Researcher: The target is a four helix bundle protein from the Bacteroidota/Chlorobiota group, and the binder is an antibody Fv.

Target: MHKVENLKIWTKSIALTKAVYLLIASLPKDEKFGLTSQIKRSAVSIPSNIAEGAGRNSNKEFKHFLSIANGSNYELHTQLLLLIELNLIHEEKVQPIIEQCIEIQKMNYVFQQKL

Starting design: VH: EVQLVESGGGLVQPGGSLRLSCAASGFTLSNALINWVRQAPGKGLEWVGEILSIDDDSTTHYAESVKGRFTISRDDSKNSLYLQMNSLKTEDTAVYYCARQPIGLEFDLEGFGSLDPWGQGTTVTVSS VL: DIVMTQTPLSLSVTPGQPASISCKSSQSVRLPYSSDFLNWVLQKPGQSPQRLIYEASKRASGVPDRFSGSGSGTDFTLKISRVEAEDVGVYYCMQSYSLNTFGQGTKLEIK

Folding the sequences together gives this model.
């Protein structure tokens, strides 16, 4: 059982979720059922699955939840690219958050390989 | 400044044991990924094993050539790692390096997956 | 096990001329949307190894821009645009995708 506050992948995923919410806060409220809603769900799922895996009693289960979290990360990454492609938010504002996604993707993958 | 310093090398007979140390400064080993890499005389670099430490938990992996004979451990009170080498063979003769592998635990992701810094190495000679 | 194969194993170069070293992995070392977990390491005579390139193409801090890395998936290349006397040593590629594995090394010498 791991203490989540000591896991960099969890701490960074919390920061990523905060950054995502701040990024999309400028979008019109009438987008709440479309891409914006899916982005929020994907972002929250990342730290949630890391924490659930850390609360389990085996490294096998932890690895499993880390894989789910990284799946949500790739989903969020794609949704952030859609913000650029649909001209909803300028690339300059989105790209730093995509880089946070990639950072966590790499950390999560390496961590899974060591469990 | 981040540094690693190996020590404990020497001459040992086949079948013997030796414990190497890797002392870290400028960062804590409690949240780090550290590797042991060796280099036989006139040969290339060979990965030996690793220890991933997250607070009180550690996970180790070893090259097949040393599995069952070598053990990596850590001592947080000395900010040091150890490589315990048992049942030594003449082919274990090498310079042994420890090296940090950045994976985003303590620092930015600059150098992700690479080995930096490296220690200066300590020499192990297994000879009768 | 991921096997890393370097060619050539030895290279003799006139100062000021380019050099190129190939590294091939037995399986892909690329993570989707990310980069390749491929590193280049230099060991100068009598010294500890030192980091040159990480993530296939990113130069480590302090590495001259005459060094460049390229490639993706399984095929990678290190290039030195103009070899200098200080570049003498053994160059290793290393994958960090699954544990760590080094290539055999390429010895660079000056003619």

Where does the antibody sit?

Modeller: Mainly on the target's C-terminal helix, where Tyr109, Val110 and Phe111 lie between Lys106 and Lys114. Numbering is sequential along each chain, and binder residues are marked VH or VL. All structures and outcomes here come from computation, not experiment. Each round mutates the template, meaning the best design so far.

Researcher: VH Phe112, in CDR-H3, rests against target Lys106, Met107 and Val110. Explain what VH p.Phe112Gln does to binding.

Modeller: It greatly impairs predicted binding, so the template stands. The mutant cannot be placed reliably on the target, leaving its contacts unknown. A polar amide probably substitutes poorly for a nonpolar ring on this largely hydrophobic patch.

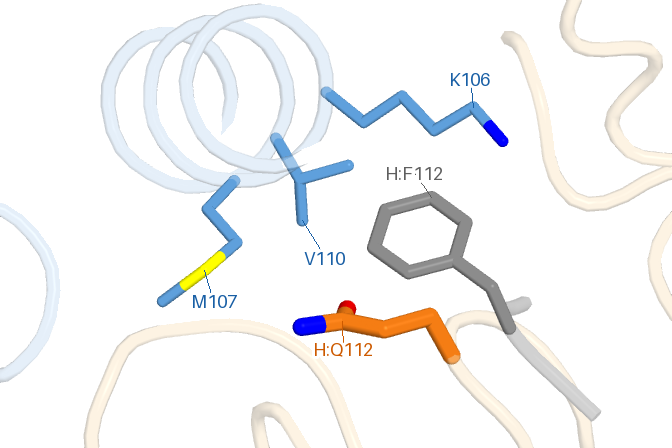
VH p.Phe112Gln, with the old side chain gray, the new one orange, and target Lys106, Met107 and Val110 blue. Each close-up shows one of several predicted models, with close polar atoms joined by dashes; some don't hold up in repeat predictions, and the text doesn't count them.

Researcher: VL Tyr97, in CDR-L3, lies against target Tyr109 and hydrogen-bonds to it through the backbone. Is VL p.Tyr97Phe neutral for binding?

Modeller: No, it is predicted to be beneficial, and it joins the template. Phenylalanine keeps both interactions, so the contacts don't explain the gain. Possibly the ring is easier to bury without its hydroxyl.

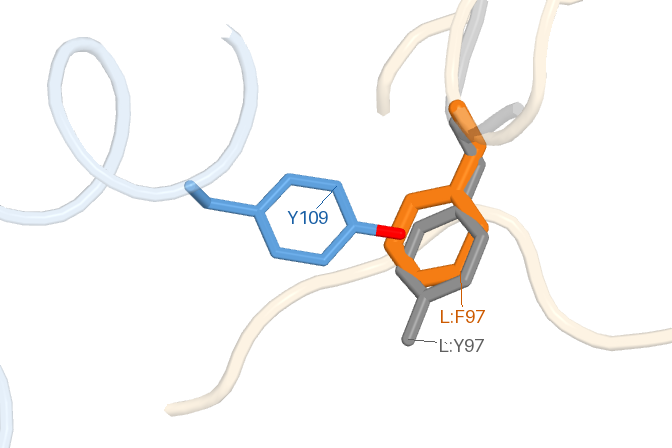
VL p.Tyr97Phe beside target Tyr109.

Researcher: VH Gly113, in CDR-H3, has no consistent target contact. What would you expect VH p.Gly113Leu to do to binding strength?

Modeller: I would expect it to strengthen binding, and it is carried forward. Leucine reaches target Val110, probably adding hydrophobic packing where glycine has no side chain to offer.

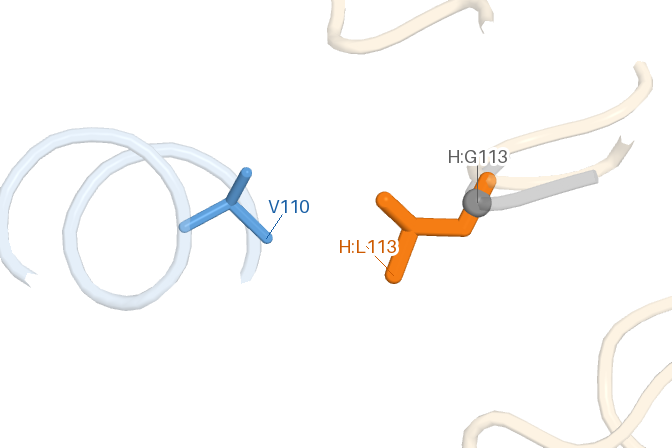
VH p.Gly113Leu beside target Val110.

Researcher: VH Glu110, also in CDR-H3, makes no lasting contact with the target. True or false: relative to the template, VH p.Glu110Asp would favor binding.

Modeller: False; it is predicted to disfavor binding strongly and is dropped. Aspartate makes no lasting contact either, but the antibody shifts. VH His61 gains a hydrogen bond to the target Lys114 backbone, while VH Ile54, Thr59 and Ile103 lose target His2, Asn59 and Phe111, respectively. The shorter side chain may alter the loop's shape.

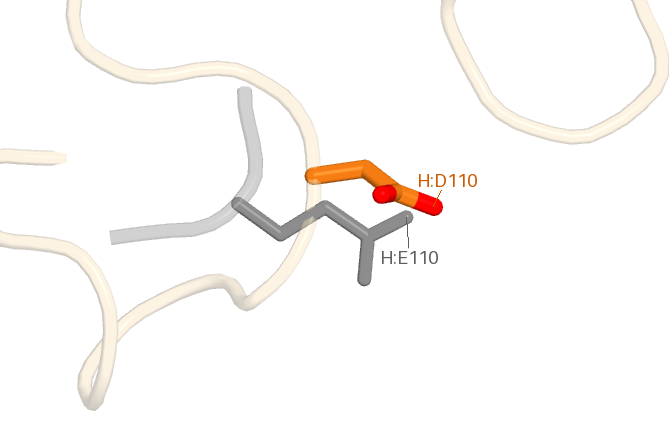
VH p.Glu110Asp, with the old binder overlaid on the new pose and no target residue near enough to draw.

Researcher: VH Ser30, in CDR-H1, has no stable partner on the target. Explain the effect of VH p.Ser30Asn.

Modeller: It leaves predicted binding about the same, so serine stays. Asparagine finds no partner either, which probably makes this polar swap easy to tolerate.

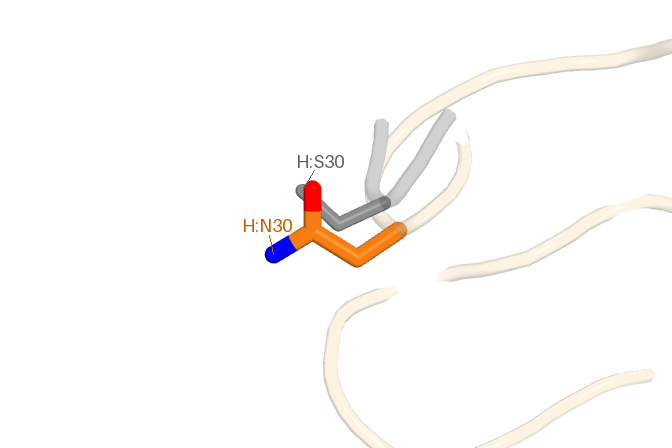
VH p.Ser30Asn, with no target residue near enough to draw.

Researcher: VL Ser34, in CDR-L1, grazes target Ile102 and Lys106. Is VL p.Ser34Gln a neutral change?

Modeller: No, it is predicted to be highly detrimental and is not kept. Glutamine settles against target Ile102, but VL Phe37 loses its packing with target Lys106. The longer side chain may gain its own contact by disturbing a more useful one.

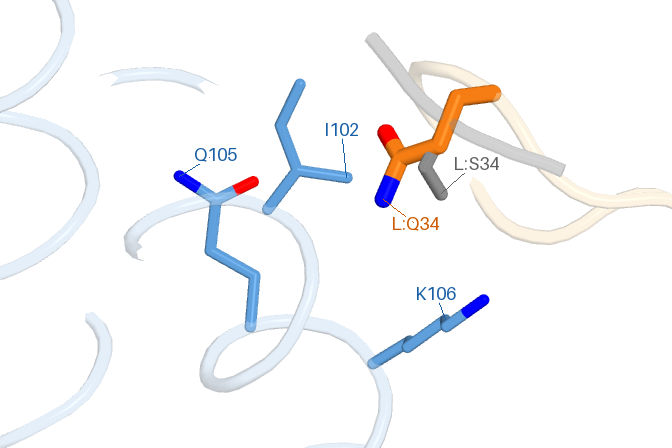
VL p.Ser34Gln with target Ile102, Gln105 and Lys106.

Researcher: VL Asp36, in the same loop, lacks a persistent target contact. What, if anything, should VL p.Asp36Ser do to binding?

Modeller: It is expected to strengthen it, and serine enters the template. It too lacks a persistent contact, so there is no direct explanation. Removing the charge might help the loop settle.

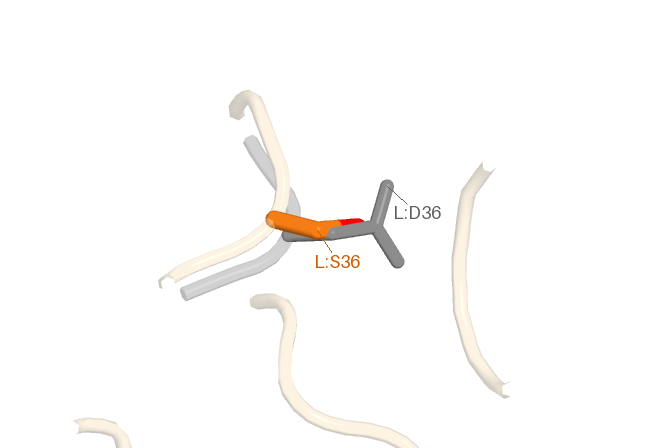
VL p.Asp36Ser, with no target residue within drawing range.

Researcher: VH Phe107, in CDR-H3, leans on target Lys8. True or false: VH p.Phe107Ile would favor binding.

Modeller: False; predicted binding is essentially unaffected, and the template is unchanged. Isoleucine only brushes target Lys8, suggesting that close packing here contributes little.

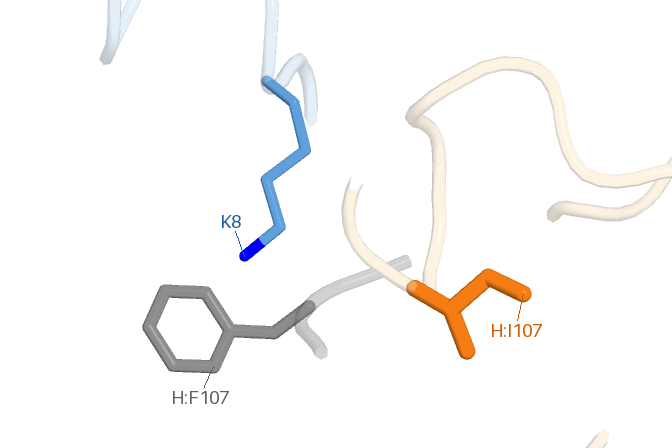
VH p.Phe107Ile beside target Lys8.

Researcher: VH Ile103, in CDR-H3, sits against target Val110 and Phe111. Explain what VH p.Ile103Thr does.

Modeller: It severely impairs modelled binding, so isoleucine stays. Threonine keeps target Val110 but loses Phe111. Packing also disappears between VH Glu50 and target Lys114, and between VH Ile54 and target Phe111. A smaller, more polar side chain probably covers this hydrophobic surface too poorly.

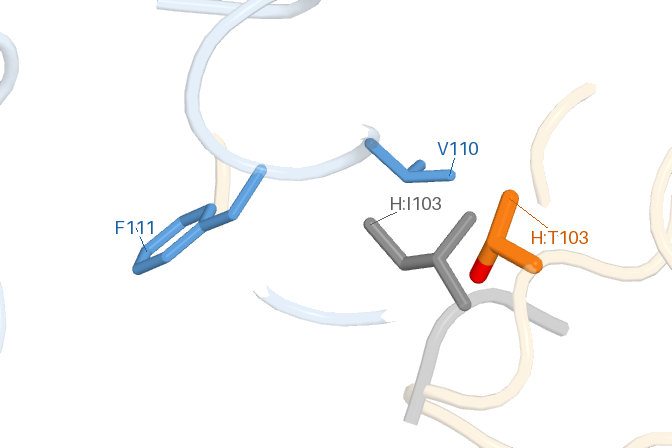
VH p.Ile103Thr with target Val110 and Phe111.

Researcher: VH Glu106, in CDR-H3, makes a backbone hydrogen bond to target Lys8. Is VH p.Glu106Asp neutral?

Modeller: Yes, roughly neutral in the prediction, and glutamate remains. Aspartate loses the bond and only skims target Lys8, so that bond seems to matter little.

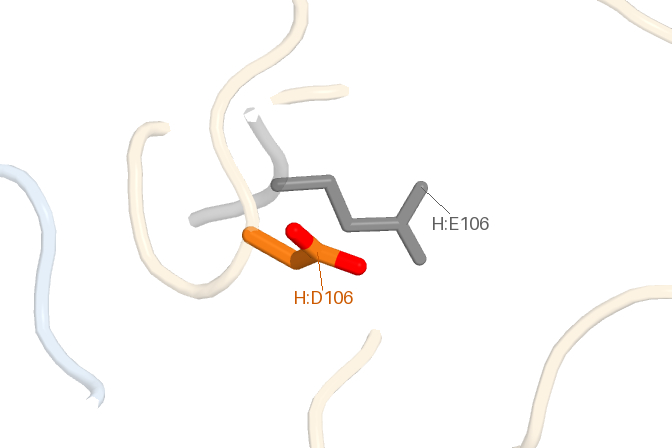
Close-up of VH p.Glu106Asp, with no target residue drawn.

Researcher: VL Leu31, in CDR-L1, nestles against target Lys106 and Tyr109. What would you expect from VL p.Leu31Tyr?

Modeller: Much weaker predicted binding, so leucine is retained. Tyrosine keeps both contacts, reaches target Gln105 and hydrogen-bonds to target Tyr74. Other contacts appear too, including a hydrogen bond from VL Ser35 to target Lys106. However, VH Ile103, Leu105 and Phe112 lose target Val110, Phe111 and Lys106, respectively. The bulkier ring may unsettle central packing that the new bonds cannot replace.

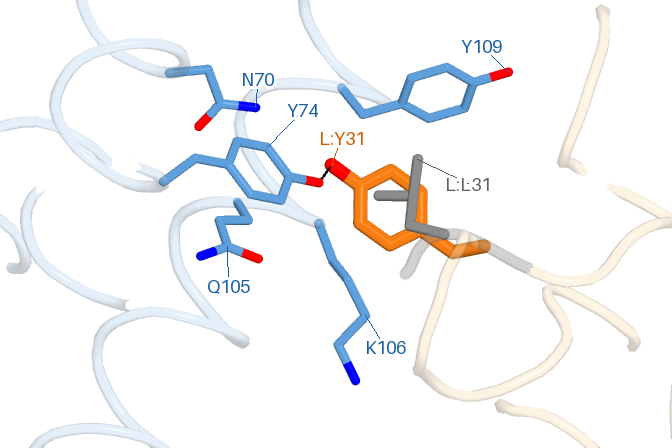
VL p.Leu31Tyr with target Asn70, Tyr74, Gln105, Lys106 and Tyr109.

Researcher: VH Phe112 still contacts target Lys106, Met107 and Val110. True or false: VH p.Phe112Tyr would favor binding.

Modeller: False; it is computed to disfavor binding and is set aside. Tyrosine holds target Met107 and Val110 but loses Lys106. VL Ser34 now meets that lysine, and VH Gly104 gains a backbone hydrogen bond with target Lys8. Since glutamine fares worse still, the position seems to prefer a ring without a polar group.

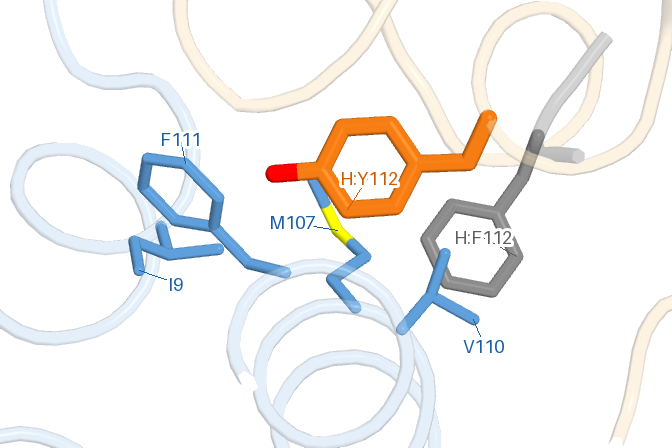
VH p.Phe112Tyr with target Ile9, Met107, Val110 and Phe111, the old binder overlaid on the new pose.

Researcher: VH Leu113 touches target Val110. Explain what VH p.Leu113Lys does to binding.

Modeller: It sharply impairs predicted binding, and leucine stays. Lysine has no stable target contact. VH Ile54 and Leu105 lose target Phe111, and VH His61 loses target Lys114, although VL Pro32 and Tyr33 gain contacts. With leucine ahead of both glycine and lysine, nonpolar bulk is probably what suits target Val110.

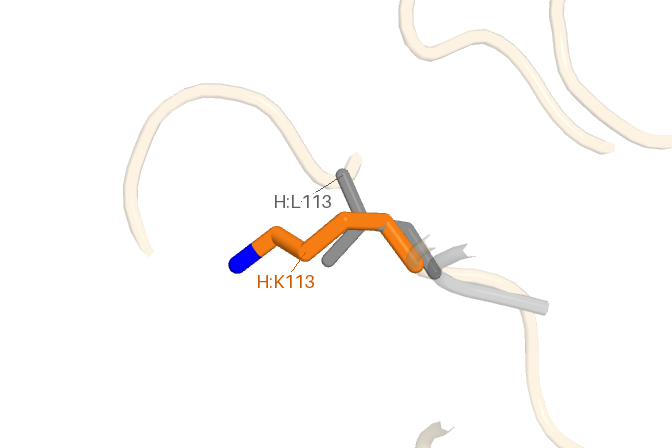
VH p.Leu113Lys, with the old binder overlaid on the new pose and no target residue near enough to draw.

Researcher: VL Glu55, in CDR-L2, forms a salt bridge with target Lys106. Is VL p.Glu55Asn neutral for binding?

Modeller: No, it is predicted to be very detrimental, so glutamate is kept. No trustworthy arrangement of the complex emerges. Asparagine is shorter and uncharged, making loss of the salt bridge the likely cause.

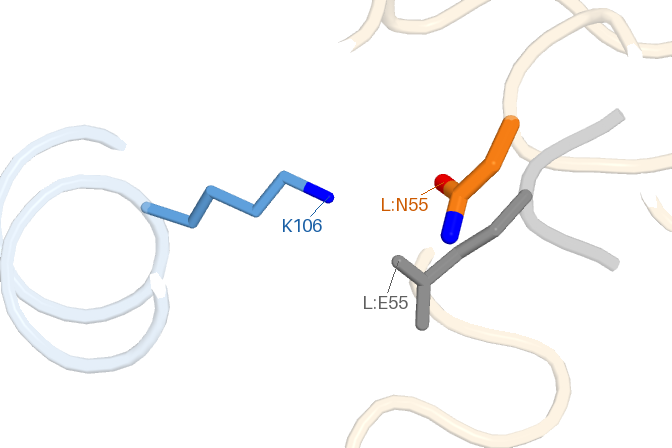
VL p.Glu55Asn beside target Lys106.

Researcher: VL Tyr33, in CDR-L1, lies across target Tyr74, His77 and Ile102. How would you expect VL p.Tyr33Asp to affect binding strength?

Modeller: It is expected to weaken it and is not adopted. Aspartate retains only a glancing contact with target Ile102. VH Asp55 gains a salt bridge with target Lys3, and VH Asp57 and Gly104 gain hydrogen bonds, but these apparently cannot make up for the ring's broad packing.

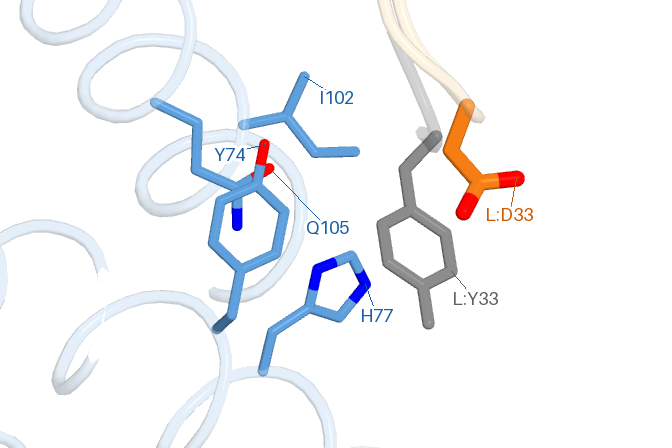
VL p.Tyr33Asp with target Tyr74, His77, Ile102 and Gln105.

Researcher: VH Leu109, in CDR-H3, just brushes target Lys8. True or false: VH p.Leu109Gln would favor binding.

Modeller: False; it disfavors modelled binding, and the template stands. Glutamine makes no consistent contact, and the antibody moves. VL Pro32 gains target Tyr74 and VL Tyr33 gains target Thr78 and Leu81, while VH Ile54 and Leu105 lose target Phe111 and VH Phe112 loses target Met107. Leucine may help position its loop.

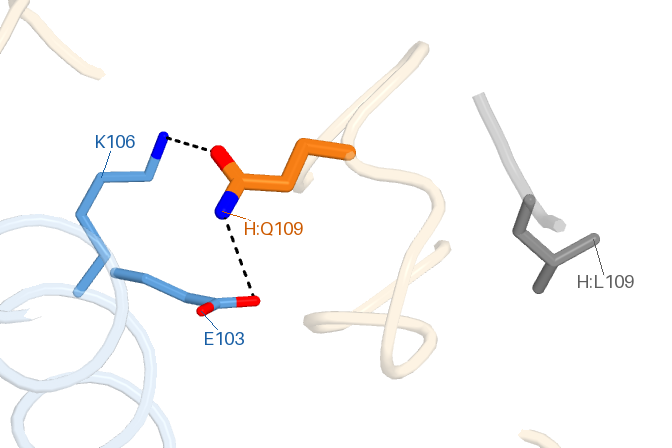
VH p.Leu109Gln with target Glu103 and Lys106, the old binder overlaid on the new pose.

Researcher: VH Asn31, in CDR-H1, lightly touches target Asn6. Explain the effect of VH p.Asn31Ile.

Modeller: It greatly impairs predicted binding, so asparagine remains. Isoleucine has no lasting target contact. VH Leu109, VL Pro32 and VL Ser34 gain packing, but VH Ile54 loses target Phe111 and VH Phe112 loses target Met107. The effect looks indirect, perhaps because a branched, nonpolar residue disturbs neighboring loops.

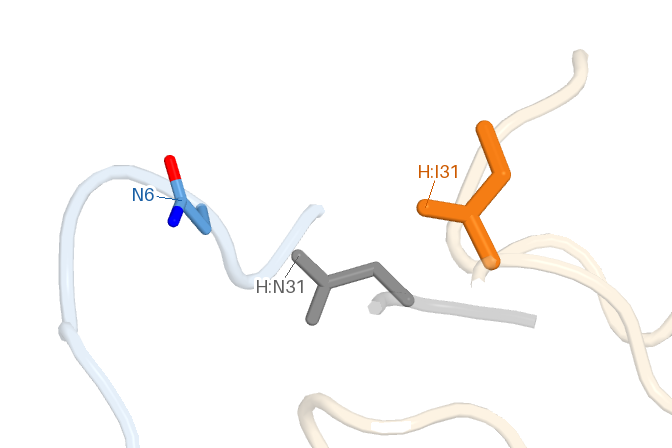
VH p.Asn31Ile beside target Asn6.

Researcher: Which design is best overall?

Modeller: The one carrying VH p.Gly113Leu + VL p.Asp36Ser + VL p.Tyr97Phe. It is predicted to bind far better than the starting design, and its interface is modelled with confidence.

Final design: VH: EVQLVESGGGLVQPGGSLRLSCAASGFTLSNALINWVRQAPGKGLEWVGEILSIDDDSTTHYAESVKGRFTISRDDSKNSLYLQMNSLKTEDTAVYYCARQPIGLEFDLEGFLSLDPWGQGTTVTVSS VL: DIVMTQTPLSLSVTPGQPASISCKSSQSVRLPYSSSFLNWVLQKPGQSPQRLIYEASKRASGVPDRFSGSGSGTDFTLKISRVEAEDVGVYYCMQSFSLNTFGQGTKLEIK

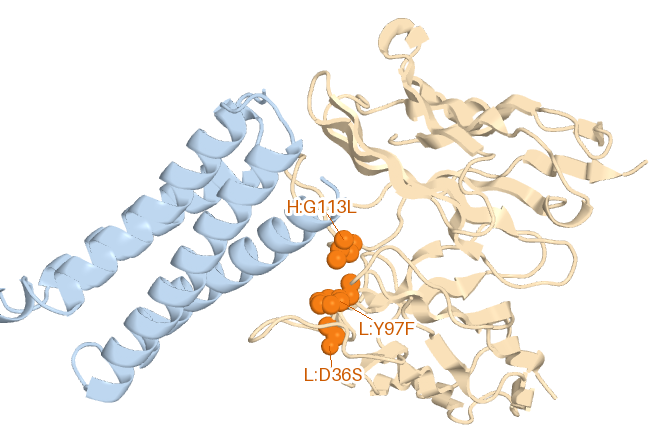
The whole final complex, with the target pale blue, the binder pale orange, and side chains that differ from the start as orange spheres.

Researcher: What does this target want from a binder?

Modeller: The predictions favor nonpolar side chains over target Met107, Val110 and Phe111: isoleucine at VH 103, phenylalanine at VH 112 and leucine at VH 113. Against target Tyr109, they prefer VL Leu31 and VL Phe97 to tyrosine at either position. They also favor the ring of VL Tyr33 across target Tyr74, His77 and Ile102.

Acidic residues flank this core, with VL Glu55 pairing with target Lys106 and VH Glu50 with target Lys114, though only the former is tested by mutation. The contacts of VH Glu106 and Phe107 with target Lys8 appear more forgiving.

The predictions argue against adding polarity to the core, removing the charge at VL 55, or enlarging VL 31 and VL 34. Residues with little direct contact also matter: serine is preferred to aspartate at VL 36, and VH Asn31, Leu109 and Glu110 are best retained. Avoid gaining contacts at the rim at the expense of packing on the target's C-terminal helix.